An aspartate sits on a strand among leucines and valines, placing a negative charge beside a hydrophobic patch. It belongs to the target, immunity protein 10 of a polymorphic toxin system from *Gallaecimonas pentaromativorans*, and faces a helical minibinder of 84 residues. All structures and binding effects here are computed predictions, and none has been measured.

Target sequence: MVGIKDFKIEKKADAGRVRVECSYTSEMLGQKIKHQITVSEVMFNKGFSLIGDMLDKHTGAFDFIEDGVEFLVDYGGPDYQPVVNILVVKGEEVASLAIPEDECRAFLATLNL

Starting binder: SREYERVLKLLEEAMEINAPKGVRKGLIIQAVEVQARFDPEVGELFDGVNLDDFSKDQLKQIIDYLMNLLRIMIRYFERKAAQQ

Each mutant is made from, and compared with, the best binder so far, called the template. Mutations always refer to the binder.

## Mutant 1: position 71

Arg71→Ala shortens a helix 4 residue that only grazes the target's Asp74. Computed binding is essentially unaltered, and the template stays. Alanine makes no steady contact, so the arginine probably contributes little despite the nearby acid.

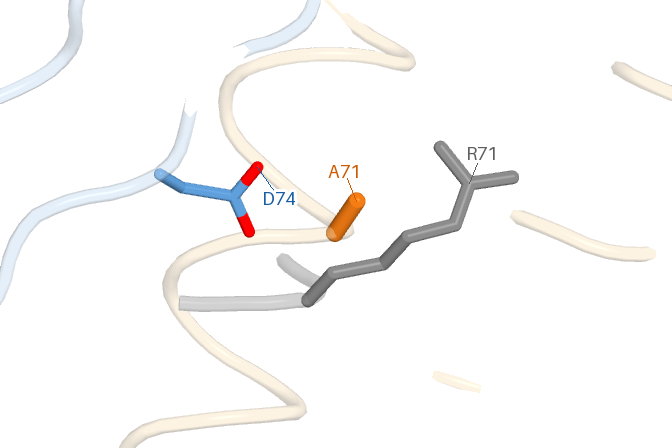
Arg71→Ala near target Asp74, with the old side chain gray, the new one orange and target residues blue. Here and below, any dashes link polar atoms that lie close in one sampled model; the text goes by what most predictions agree on, which may be fewer bonds.

## Mutant 2: positions 45 and 75

In Leu45→Ile/Arg75→Gly, the helix 3 leucine starts against target Leu29 and Ile33. The helix 4 arginine forms salt bridges with target Asp63 and Asp74 and hydrogen bonds to the backbone of Phe62 and Val73. The predicted outcome is a large loss of affinity. No reliable complex emerges. Glycine removes all the arginine's side-chain bonds and may loosen the helix, but the isoleucine could share the blame.

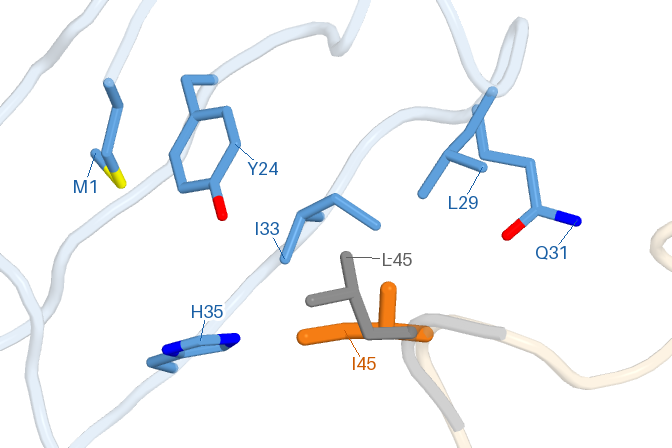
Leu45→Ile near target Leu29, Gln31 and Ile33.

## Mutant 3: positions 38 and 75

Phe38→Asp/Arg75→Trp replaces the same arginine and a helix 2 ring resting on target Leu87 and Val94. Against the template, this mutant loses on predicted affinity. Asp38 finds no steady partner. Trp75 lies against the target's Ala61, Phe62 and Leu72 through Asp74, but without the arginine's bonds. Either lost interaction could matter.

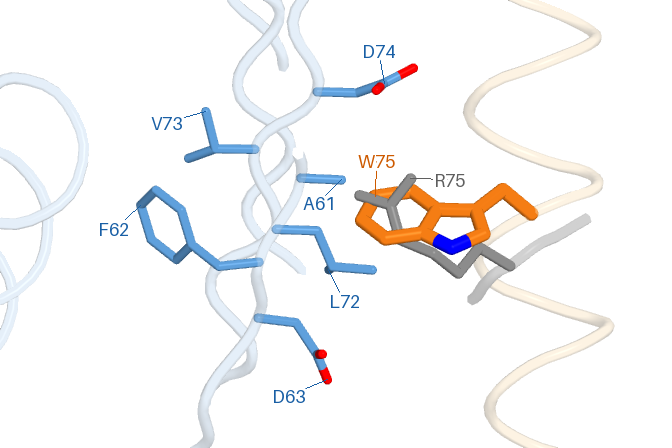
Arg75→Trp among target Phe62, Asp63, Leu72 and Asp74.

## Mutant 4: positions 38 and 68

Phe38→Leu/Asn68→Tyr changes that ring and a helix 4 asparagine touching target Gly76. The binder is expected to bind worse than the template. Tyr68 hydrogen bonds to target Asp74 and reaches Gly77 and Asn85, while Leu38 keeps only Val94. The added contacts may not repay the smaller hydrophobic footprint at position 38.

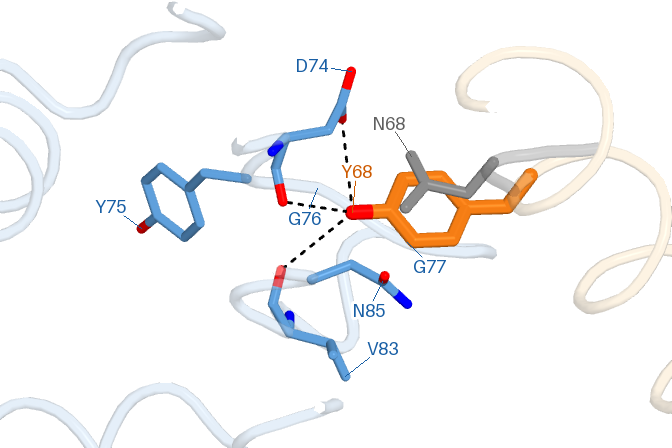
Asn68→Tyr beside target Asp74, Gly76, Gly77 and Asn85.

## Mutant 5: positions 38 and 62

Phe38→Leu/Ile62→Val trims the ring again, along with a helix 4 isoleucine lying on target Met28. The prediction is reduced binding. Val62 retains Met28, but Leu38 again misses target Leu87, and the binder's Glu41 loses its hold on target His35 and Ser96. Leucine is the common factor in this result and the previous one, though neither isolates it.

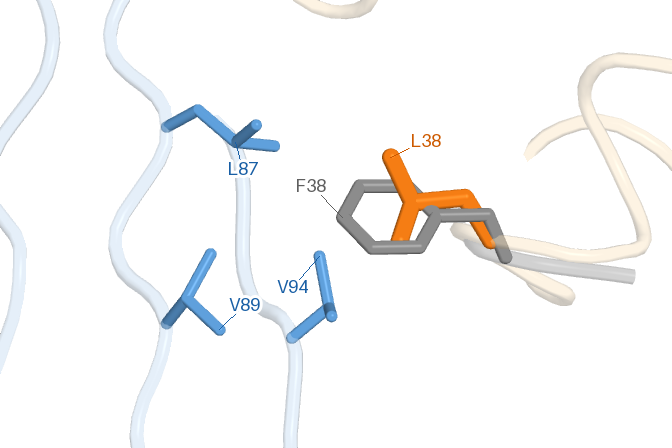
Phe38→Leu beside target Leu87, Val89 and Val94.

## Mutant 6: position 75

Arg75→Met alters only the residue bridging target Asp63 and Asp74. Computed binding is far weaker, and the binder has no dependable placement. Methionine is long and flexible but has neither charge nor a side-chain hydrogen bond donor. The site appears to need arginine's guanidinium group, which can engage carboxylates and backbone carbonyls together.

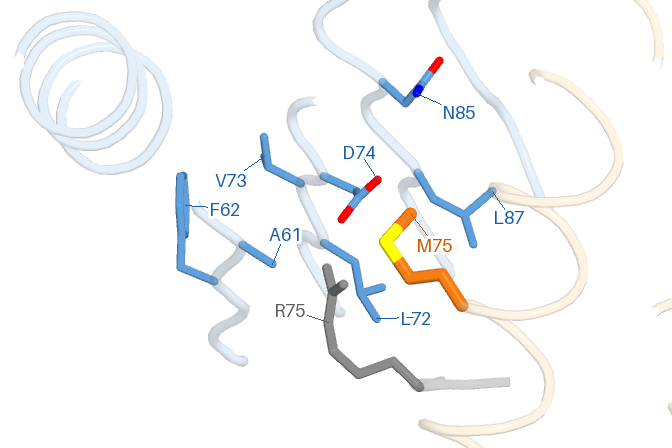
Arg75→Met near target Phe62, Val73 and Asp74.

## Mutant 7: positions 38 and 41

Phe38→Lys/Glu41→Leu replaces the ring on target Leu87 and Val94, and a helix 3 glutamate that touches target His35 and hydrogen bonds to Ser96. A gain of affinity is predicted, and this mutant becomes the template. Leu41 nestles against target Ile33, His35 and Ser96, while Lys38 merely brushes Glu92 and Val94. The binder's Met73 now covers target Leu87. Nonpolar packing at position 41 plausibly outweighs the lost hydrogen bonds, although lysine may help too. Phenylalanine at 38 is evidently dispensable in this combination.

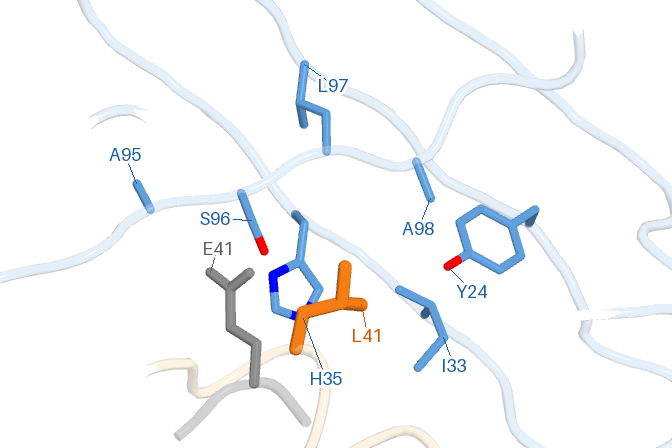
Glu41→Leu among target Ile33, His35 and Ser96.

## Mutant 8: positions 45 and 75

Leu45→Lys/Arg75→Glu changes the leucine on target Met1, Leu29 and Ile33, and the arginine between the target's aspartates. The mutant loses heavily to the template on predicted affinity. No credible binding arrangement is found. Both changes look unsuitable: one puts a charge on a hydrophobic patch, and the other sets an acid among acids.

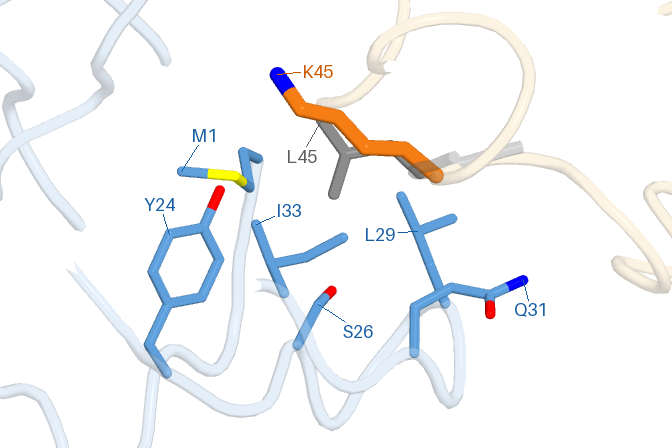
Leu45→Lys, laid onto the earlier design's pose, near target Met1, Leu29 and Ile33.

## Mutant 9: position 40

Pro40→Ala replaces a proline at the start of helix 3 that has only glancing contact with target His35 and Val94. Carrying it, the binder is predicted to bind far worse. Its position on the target becomes uncertain. Such light contacts cannot explain this, but proline's rigid ring may set the turn that presents neighboring residues.

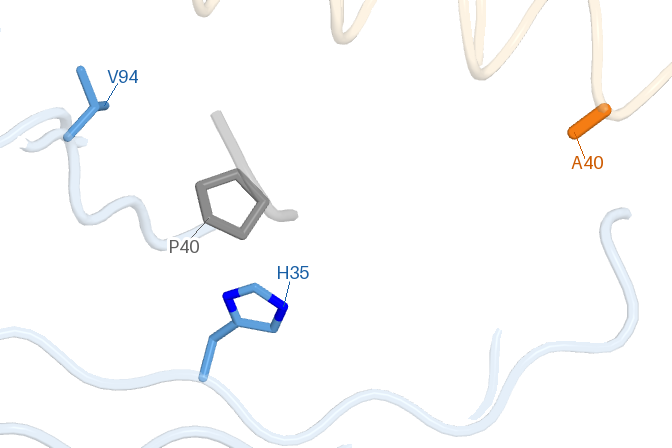
Pro40→Ala, laid onto the earlier design's pose, near target His35 and Val94.

## Mutant 10: positions 65 and 72

Tyr65→Phe/Ile72→Ser changes two helix 4 residues, the tyrosine touching target Met1 and the isoleucine touching target Leu72, Asp74 and Leu87. The pair reduces predicted binding. Phe65 keeps Met1 and adds target Val2, whereas Ser72 trades its packing for a hydrogen bond to Asp74. Uncovering the target's leucines is the likelier cost.

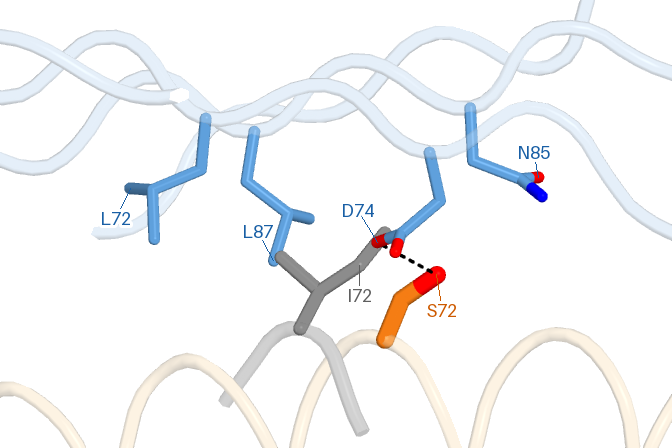
Ile72→Ser beside target Leu72, Asp74 and Leu87.

## Mutant 11: positions 40 and 68

Pro40→Leu/Asn68→Leu replaces the proline and an asparagine that skims target Asp74, Gly76 and Asn85. Computed binding is much weaker. The complex cannot be placed with confidence. Since losing the proline alone has a similar effect, this says little about Leu68.

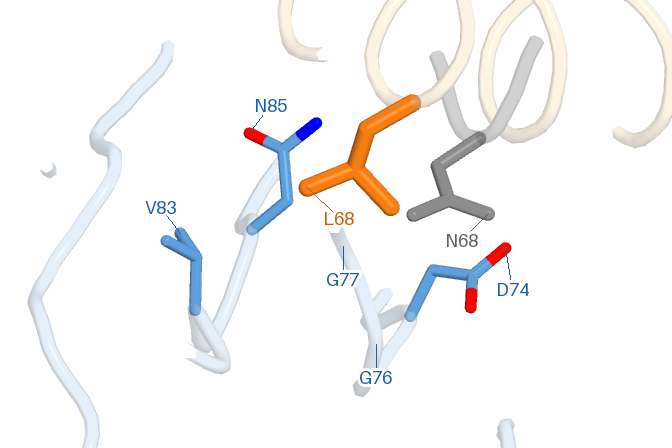
Asn68→Leu near target Asp74, Gly76 and Asn85.

## Mutant 12: positions 41 and 61

In Leu41→Met/Gln61→Glu, the leucine starts on target Ile33, His35 and Ser96, and the helix 4 glutamine on target Val2. The predicted outcome is higher affinity, and both mutations enter the template. Met41 keeps His35 and Ser96. Glu61 extends its packing to target Met28 and Tyr80 and hydrogen bonds to the tyrosine. The binder's Lys38 also gains a backbone hydrogen bond with target Val94. The glutamate's new contacts are a plausible cause, but the two mutations are not separated.

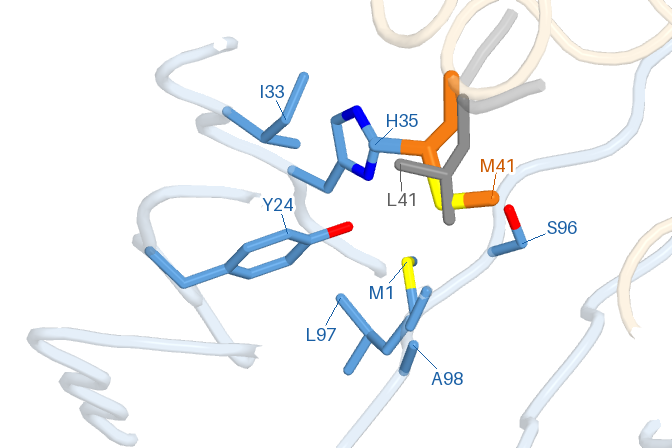
Leu41→Met among target Ile33, His35 and Ser96.

## Mutant 13: position 61

Glu61→Lys reverses the charge of the residue bonded to target Tyr80. Against the template, the mutant loses on predicted affinity. Lysine still touches target Val2, Met28 and Tyr80, but the hydrogen bond disappears, as does the salt bridge from the binder's Arg75 to target Asp74. A carboxylate seems the better partner for the tyrosine hydroxyl.

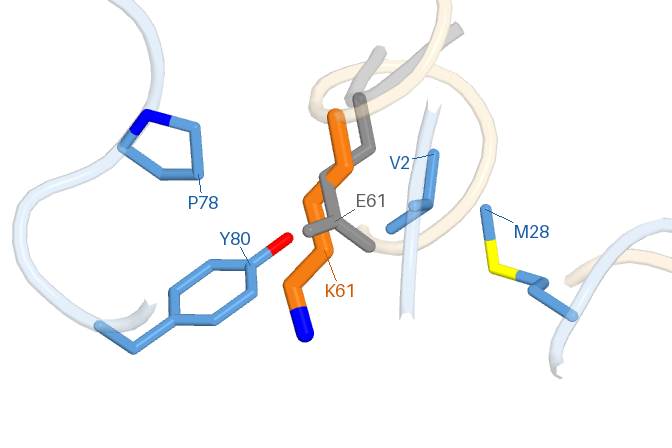
Glu61→Lys beside target Val2, Met28 and Tyr80.

## Mutant 14: positions 38 and 68

Lys38→Glu/Asn68→Gln changes a lysine now paired with target Glu92 and an asparagine at the fringe of target Gly76 and Gly77. The binder is expected to bind less well. Gln68 hydrogen bonds to target Asn85, but Glu38 gives up the salt bridge, and the binder's Arg75 again loses target Asp74. Repulsion from Glu92 may contribute, which would also fit the earlier aspartate at 38.

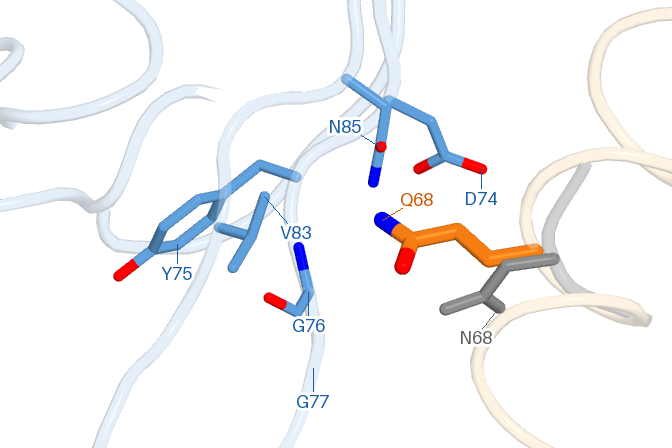
Asn68→Gln beside target Asp74, Gly76 and Asn85.

## Mutant 15: positions 75 and 79

Arg75→Trp/Arg79→Tyr replaces the arginine between the target's aspartates and another, one turn along, that pairs with target Asp63 and Glu70. Predicted binding falls sharply. Both rings lie against the target, and the binder's Lys80 picks up Glu70, but the arginines' salt bridges are gone. Aromatic packing appears a poor substitute for charge on this acidic patch.

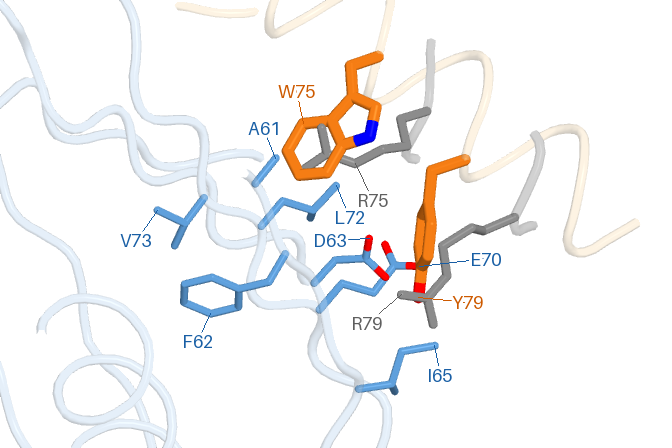
Arg75→Trp/Arg79→Tyr near target Phe62, Asp63, Glu70 and Leu72.

## Mutant 16: position 73

Met73→His changes a helix 4 residue resting on target Leu87 and Val94. Computed binding is tighter, and the histidine joins the template. It touches the same residues, so its own contacts do not explain the gain. Nearby, the binder's Asp39 adds a hydrogen bond to the backbone of target Ser96, and Met41 reaches target Tyr24. The ring may let this region settle more favorably.

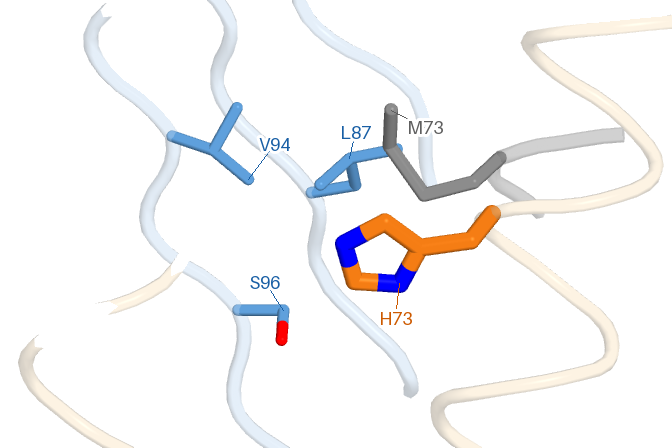
Met73→His beside target Leu87, Val94 and Ser96.

## Mutant 17: positions 45 and 64

Leu45→Phe/Asp64→Phe replaces a leucine on target Leu29, Gln31 and Ile33, and a helix 4 aspartate that touches target Met1 and Pro78 and hydrogen bonds to Tyr80. A large loss of affinity is predicted. Phe45 reaches target Tyr24 and Ser26 but loses the backbone hydrogen bond to Gln31, while Phe64 keeps only Pro78. Crowding at 45 or the lost polar bond at 64 could be responsible.

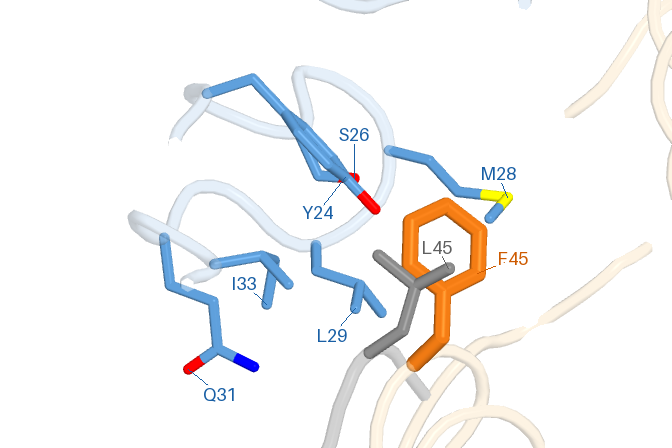
Leu45→Phe among target Tyr24, Ser26, Leu29 and Ile33.

## What the target favors

The best design overall is mutant 16, which carries Phe38→Lys/Glu41→Met/Gln61→Glu/Met73→His. It is predicted to bind far better than the starting design, with a confidently modelled interface.

Final binder: SREYERVLKLLEEAMEINAPKGVRKGLIIQAVEVQARKDPMVGELFDGVNLDDFSKDQLKEIIDYLMNLLRIHIRYFERKAAQQ

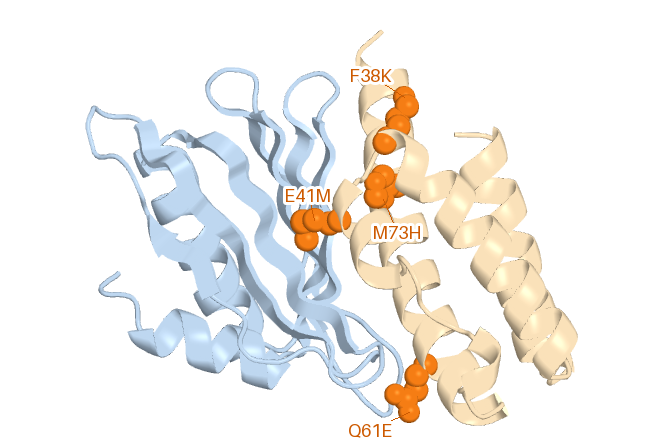
The final complex, with the target pale blue, the binder pale orange and side chains that differ from the start as orange spheres.

The predictions favor positive charge against the target's Asp63, Glu70 and Asp74. The binder's Arg75 is the best-supported requirement, accompanied by Arg79 and Lys80. Pro40 also matters, probably for shape.

Elsewhere they favor nonpolar packing by the binder: Ile72 on the target's Leu72 and Leu87, Leu45 on its Leu29 and Ile33, and methionine or leucine at 41 against its His35. Histidine outperforms methionine at 73. The binder's Glu61 and Asp64 suit the surroundings of target Tyr80, although only Asp64 hydrogen bonds to it in the final model. Lysine is acceptable at 38, and position 71 tolerates alanine.

The clearest things to avoid are replacing Arg75 or Pro40 and putting lysine at 61. Paired mutations also caution against an acid or leucine at 38, serine at 72, substitutions at 45 or 68, and aromatic rings at 64 or 79.